The target is a glyoxalase-like domain-containing protein from Actinomycetes.

Target sequence: MLDHLVYAGPDLADAVARVAAVTGVTPVPGGRHVGVGTANHLADLGAGMYLEVIGPDPEQPDPDAPRPFGIDDLTEPALVAWAVRTADIDATIAAARAHGFDPGDATEMSRETGDGETLRWRLTPPSVPGTLHPFLIDWGSTPHPTTRDLPSLPLLMVTGTHPDPDSVLAVTDALGLELLVRRAAKAGLTAALRTPEGRQVALS

Starting nanobody, numbered sequentially along the chain: QVQLVESGGGLVRTGGSLRLSCAASGSDLGSYLSKWYRQAPGLQREWIATILILEPNEYASSVEGRFTGSRENEETVYLYLNNLEPEDTAVYYCEVSRVLGSDKYWGQGTQVTVSS

Predicted structure:
Amino acid sequence: MLDHLVYAGPDLADAVARVAAVTGVTPVPGGRHVGVGTANHLADLGAGMYLEVIGPDPEQPDPDAPRPFGIDDLTEPALVAWAVRTADIDATIAAARAHGFDPGDATEMSRETGDGETLRWRLTPPSVPGTLHPFLIDWGSTPHPTTRDLPSLPLLMVTGTHPDPDSVLAVTDALGLELLVRRAAKAGLTAALRTPEGRQVALS
Amino acid sequence: QVQLVESGGGLVRTGGSLRLSCAASGSDLGSYLSKWYRQAPGLQREWIATILILEPNEYASSVEGRFTGSRENEETVYLYLNNLEPEDTAVYYCEVSRVLGSDKYWGQGTQVTVSS
Repeated sequence: MLDHLVYAGPDLADAVARVAAVTGVTPVPGGRHVGVGTANHLADLGAGMYLEVIGPDPEQPDPDAPRPFGIDDLTEPALVAWAVRTADIDATIAAARAHGFDPGDATEMSRETGDGETLRWRLTPPSVPGTLHPFLIDWGSTPHPTTRDLPSLPLLMVTGTHPDPDSVLAVTDALGLELLVRRAAKAGLTAALRTPEGRQVALS
Repeated sequence: QVQLVESGGGLVRTGGSLRLSCAASGSDLGSYLSKWYRQAPGLQREWIATILILEPNEYASSVEGRFTGSRENEETVYLYLNNLEPEDTAVYYCEVSRVLGSDKYWGQGTQVTVSS
């Protein structure tokens, strides 16, 4: 099932401000990915899902490796990725490969919170830009981000666009997931959200 | 656990109209993709509509222009059946599936009967 959506931008504060302008909800600081050169802000999408707003961390030196999600090449914020939650990432990788999707190998990742805690989890490599392929995430015994008191932005719908929708459907079928994908010139994700005023808005 | 209840079926004359509803209940429903199907006697279950939010709905060609869906809140989806013909006689089902999930849920159906 969906763990979180990734809204990435070349300027983290601007990406947070854009979410706030569209939705009326300001995502709160999550933490920093030390050595990766990113930090994030979070909002609760309901049903155990969250929104990650991610961008360069100006308080970190430039990392040796490129930042994830193609952040270094972005000119504006966008919904760029989605993550699949699994309780056993090694088994999920093996099953996906058996069905013709290779999400890559799992590695450990960590994030430092503002409280001085270090959260650790395992994930597969970030999605290749333009594919709409997910990455997998396994929280292990780490408390899920939605156990925090995050600002609420209920997720109502996610749809995709892609030049070759069958290539995305092959991946969602291999993972046993449901996503409506329409043919379009550019790959993209659109989330329908409920605002605190009860309105429906799109984030993409 | 999600439960679905379809309602609004009934007997109507040719050219008549009905409003079907599909009410979803359950904690933790989250985001879902809503679809309508129908099954006429002796036939296979047929997809007829996919109901979206902030995007145009999708319809089977057999009902496009006559049927209109809406989803005005997270818990209830409607299907408006207009210009009904005897060939529209079927049990109408709603299906919800969790977006980017594996869960699918069906209602027990609501009977629509169109008399000539």

Every structure and outcome here came from computational prediction, and none was measured in an assay.

In the first round, the binder bearing L100G in CDR3 was predicted to engage the target about as tightly as the starting design. The leucine had packed against target L2, W82, V158 and L179. Glycine gave that up but still made backbone hydrogen bonds, to target M1 and E178 instead of L2 and E178, suggesting that the main chain mattered most here. The starting design remained the parent.

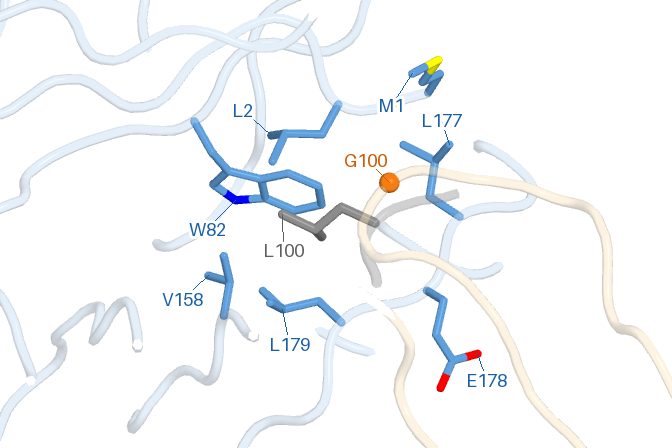
L100G beside target M1, L2, W82, V158 and L177–L179, with the old side chain gray, the new one orange and target residues blue. In every panel, a dashed line is a polar contact in that particular model; the text follows the consensus of the predictions, so the two can differ.

For G30N, S31A, E55Q and L100G together, the predicted effect on binding was an increase. In CDR1, N30 hydrogen-bonded to the backbone of target L45 and touched A47, while A31 nestled against target M49 and L155 and made backbone hydrogen bonds with L155 and L156. In CDR2, Q55 kept the hydrogen bond to target T159 but lost the salt bridge to R182. G100 behaved as before. Closer seating of CDR1 may have helped, but no single change could be credited. All four were carried forward.

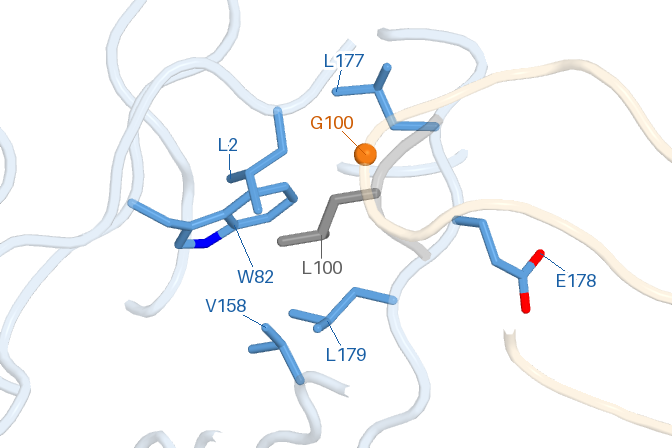
L100G, one of this round's changes, with target L2, W82, V158 and L177–L179.

S34L in CDR1 appeared to impair predicted binding. Neither residue made steady contact with the target, yet binder D28, N30 and A31 lost contacts with target A47, L45 and L155, respectively. The bulkier leucine may have shifted the loop from within. The serine stayed.

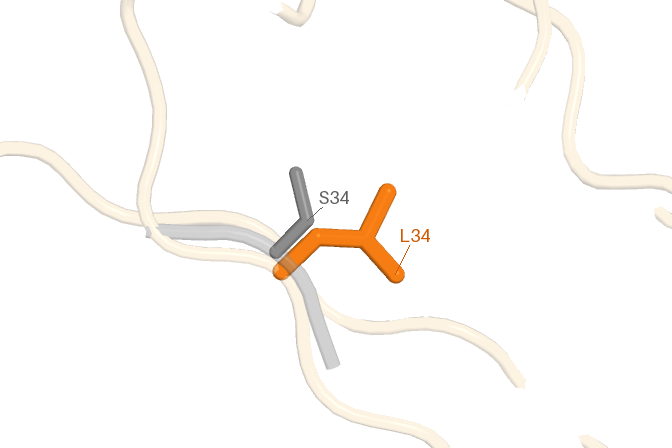
S34L, with no target residue near enough to be drawn.

The binder bearing K104R in CDR3 was expected to hold the target about as tightly as the parent. The lysine only grazed target E178 in this parent, and arginine found no steady partner, so little was at stake. The change was not kept.

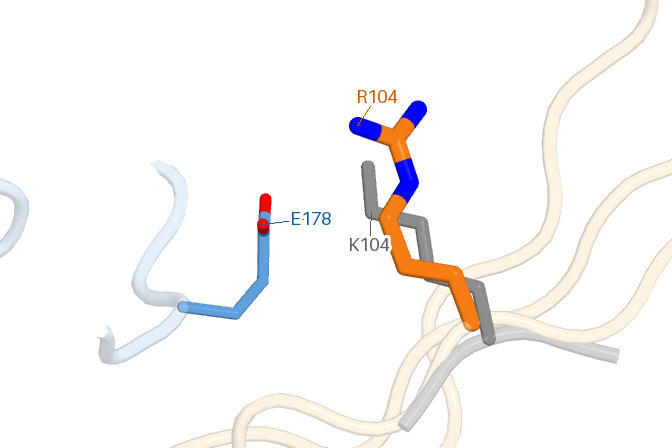
K104R with target E178.

For D28T in CDR1, the computed result was stronger binding. The aspartate had rested against target A47, whereas threonine made no steady contact, and binder N30 lost its hydrogen bond to target L45. The contacts did not explain the gain, though shedding a negative charge near an acidic target might have helped. This design became the parent.

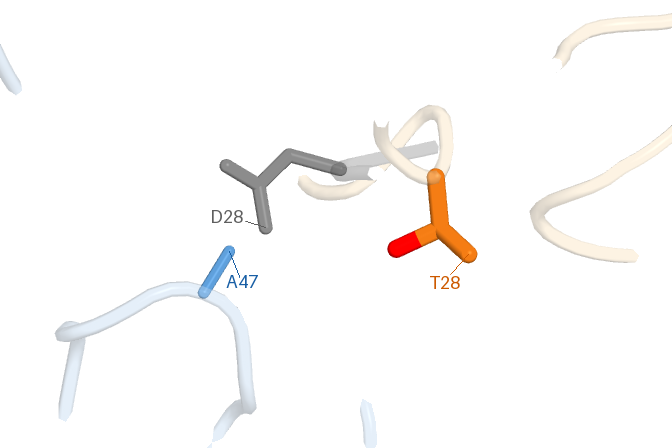
D28T with target A47.

Y32F in CDR1 appeared to have essentially no effect on predicted binding. The tyrosine had only brushed target L156 and M157, and phenylalanine made a backbone hydrogen bond with L156. The hydroxyl seemed dispensable, but the parent kept its tyrosine.

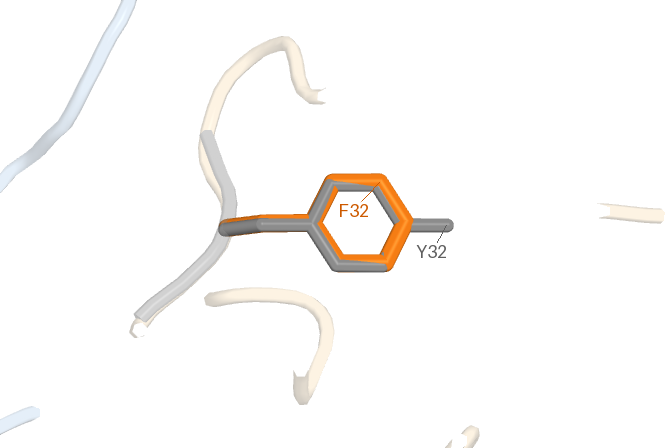
Y32F, with no target residue close enough to show.

With L33V in CDR1, the binder was modelled to engage the target about as tightly as the parent. Valine still reached target M157 and L180 but no longer E178. A smaller aliphatic side chain apparently covered this greasy patch adequately. L33 was retained.

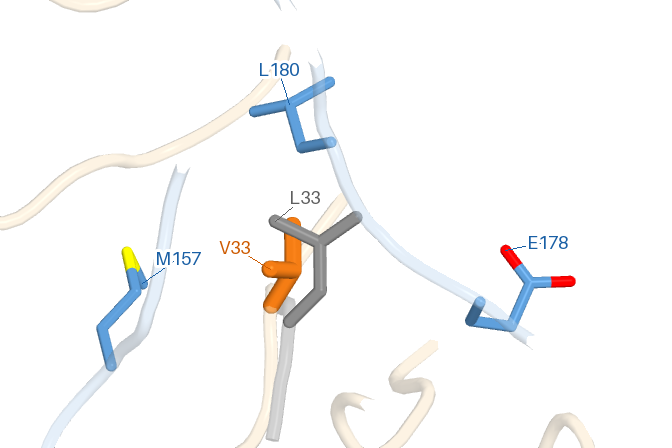
L33V with target M157, E178 and L180.

For L52Y, I53L and P56E in CDR2, together with G101F in CDR3, the prediction was a large decrease in binding. Y52 left target M157 and lay against T159, L180 and R182, while L53 and E56 preserved their predecessors' contacts. F101 touched target M1 but lost the backbone hydrogen bond to E178. Either aromatic ring could have disturbed the fit, but the blame could not be apportioned. All four were discarded.

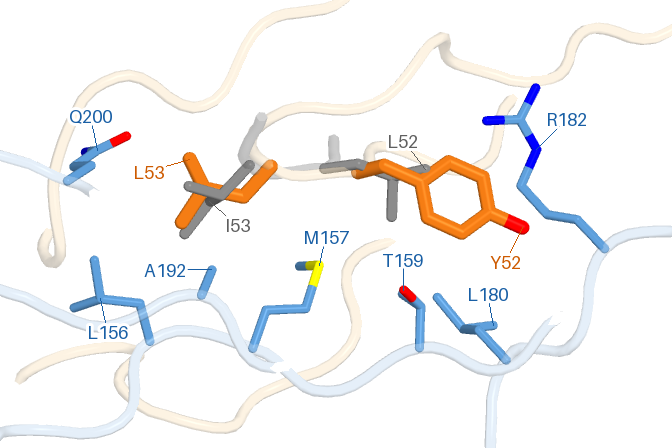
I53L and L52Y with target L156, M157, T159, L180, R182, A192 and Q200.

G101M appeared to leave modelled binding much as it was. Methionine added packing against target M1 and preserved the backbone hydrogen bond to E178. Its flexible, unbranched chain presumably fitted without displacing the loop, but it brought no clear benefit and was not kept.

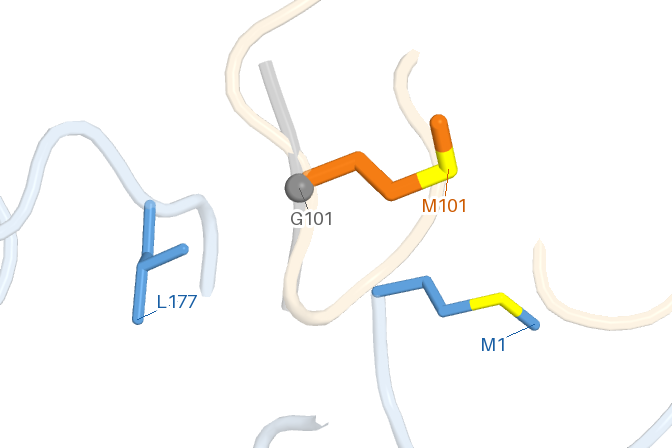
G101M with target M1 and L177.

The binder bearing V99I in CDR3 was predicted to engage the target more tightly than the parent. Valine had packed against target V158, and isoleucine reached M157 as well, while binder L33 let go of M157. The extra carbon probably gave a better fit against this hydrophobic stretch of strand. I99 was carried forward.

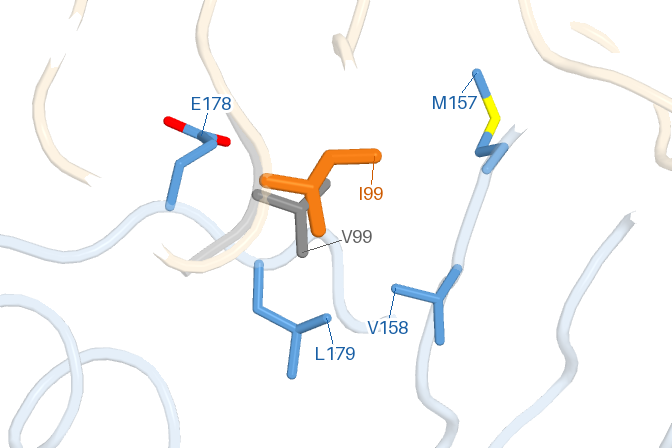
V99I with target M157, V158, E178 and L179.

For L33F, I51Y, Q55V and K104P, spread over all three CDRs, the computed effect was a large loss of binding. F33 added contacts with target M157 and L179, while Y51 and P104, like the residues they replaced, made little or no contact. V55 lay against target R182 and could not supply glutamine's hydrogen bond to T159, and binder G100 lost a backbone bond that it made to target L2 in the parent. Those losses may have outweighed the new packing, though no change was isolated. The parent stood.

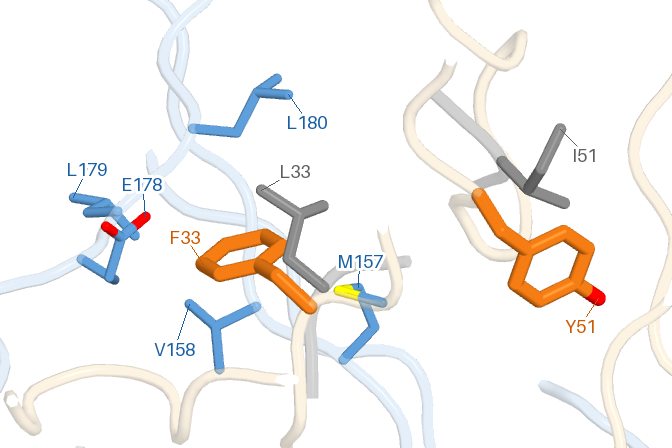
L33F and I51Y with target M157, V158 and E178–L180.

G101L appeared to impair predicted binding severely. Leucine touched target M1, as methionine had, but its backbone bond to target E178 was lost, along with the bond from binder G100 to target L2. Binder S102 instead hydrogen-bonded to target G176. The branched side chain seemed to have pushed the loop out of its backbone pairing, and it was dropped.

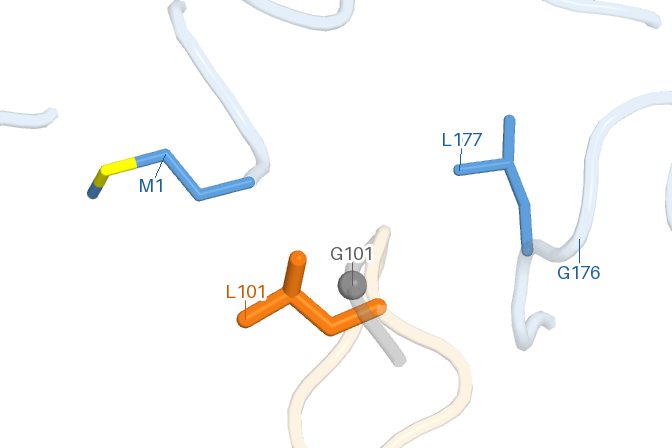
G101L with target M1, G176 and L177.

The binder bearing G101E was expected to engage the target less tightly than the parent. Glutamate touched target M1 and kept the backbone bond to E178, which may be why it cost less than leucine. However, binder G100 again lost its bond to target L2, and I99 moved off target M157 toward L2 and W82. A carboxylate near E178 may also have been unwelcome. Glycine stayed.

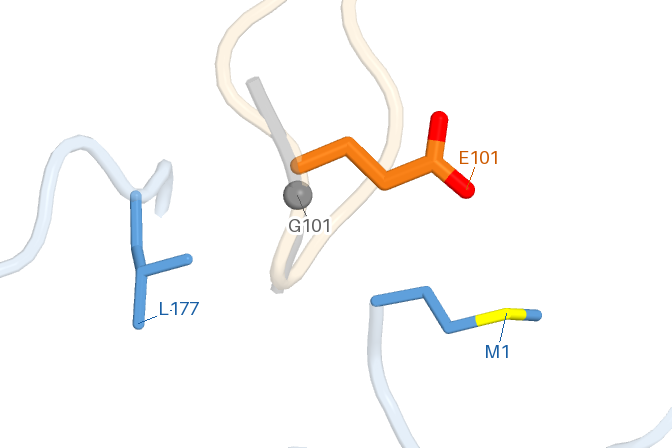
G101E with target M1 and L177.

For Y32S, the modelled result was weaker binding. Serine made the same backbone bond to target L156 as phenylalanine had, and binder N30 even gained contacts, so the interface did not account for the loss. Since phenylalanine was tolerated, the ring may have supported the shape of CDR1. The change was not kept.

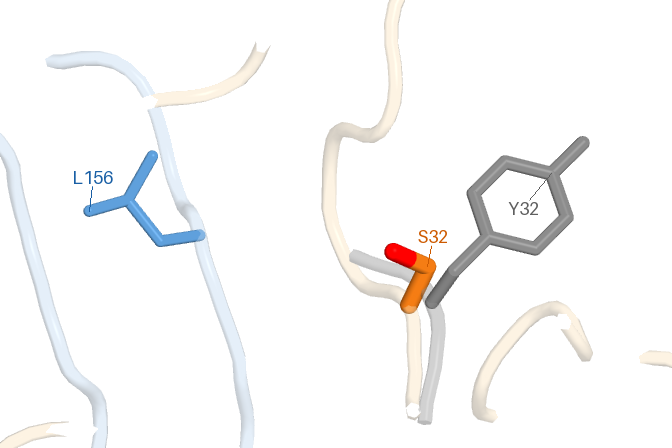
Y32S with target L156.

G100L, restoring the original leucine, appeared to weaken predicted binding. It kept the backbone bonds to target L2 and E178 and packed against L2, W82 and L179. Elsewhere, though, binder A31 lost target M49, and binder L33 and L52 both lost target L180. Although the two residues had been about equivalent in the starting design, here the leucine seemed to fit at the other loops' expense. G100 remained.

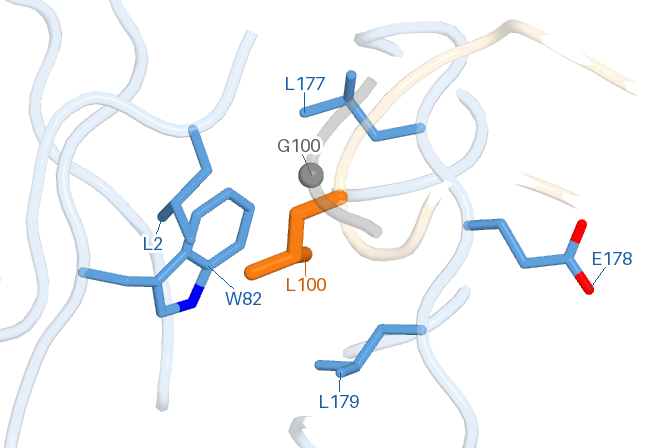
G100L with target L2, W82 and L177–L179.

With S102R in CDR3, the binder was predicted to engage the target about as tightly as the parent. Serine had skimmed target G176, and arginine lay against it without forming a salt bridge, consistent with a peripheral position. The change was not adopted.

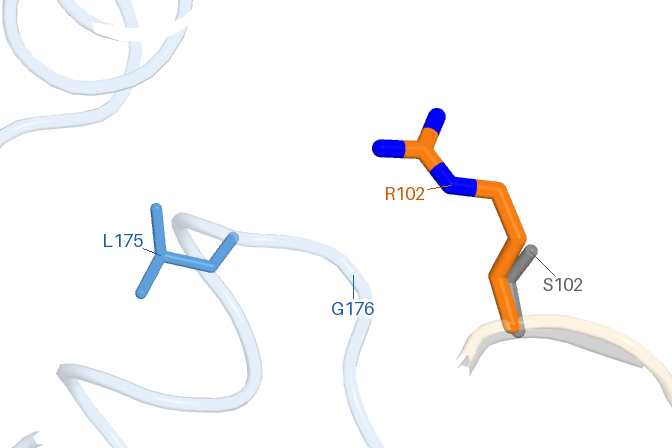
S102R with target L175 and G176.

The best design overall carried D28T, G30N, S31A, E55Q, V99I and L100G. It was predicted to bind far better than the starting design, with a confidently modelled interface.

Final sequence: QVQLVESGGGLVRTGGSLRLSCAASGSTLNAYLSKWYRQAPGLQREWIATILILQPNEYASSVEGRFTGSRENEETVYLYLNNLEPEDTAVYYCEVSRIGGSDKYWGQGTQVTVSS

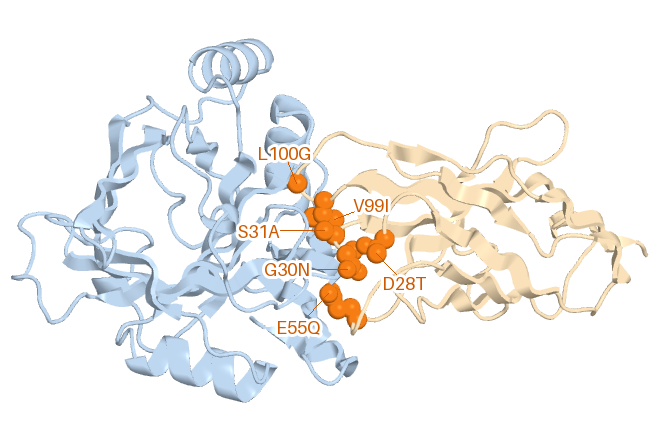
The whole final complex, with the target pale blue, the binder pale orange and side chains that differ from the start as orange spheres.

The predictions favored a binder that combined backbone hydrogen bonds with modestly sized aliphatic side chains. Glycines at binder 100 and 101 paired with the target backbone at L2 and E178, and alanine at 31 did so at L155 and L156. Isoleucine at binder 99 suited target M157 and V158, while binder L33, L52, I53 and L54 covered the surface formed by target L156, M157, L180, A192 and Q200–A202. The best design also had polar contacts from binder Q55 to target T159, from P56 and E58 to target R182, and from framework E74 to target R194, though none was tested alone.

The predictions also favored a neutral threonine over aspartate at binder 28, an aromatic ring at 32 and a small serine at 34, while arginine at 102 or 104 added nothing. They argued against leucine or glutamate at 101, and against leucine at 100 once the other changes were in place. Extra packing was generally not favored when it came with a loss of CDR3's backbone pairing or of the neighbouring loops' contacts.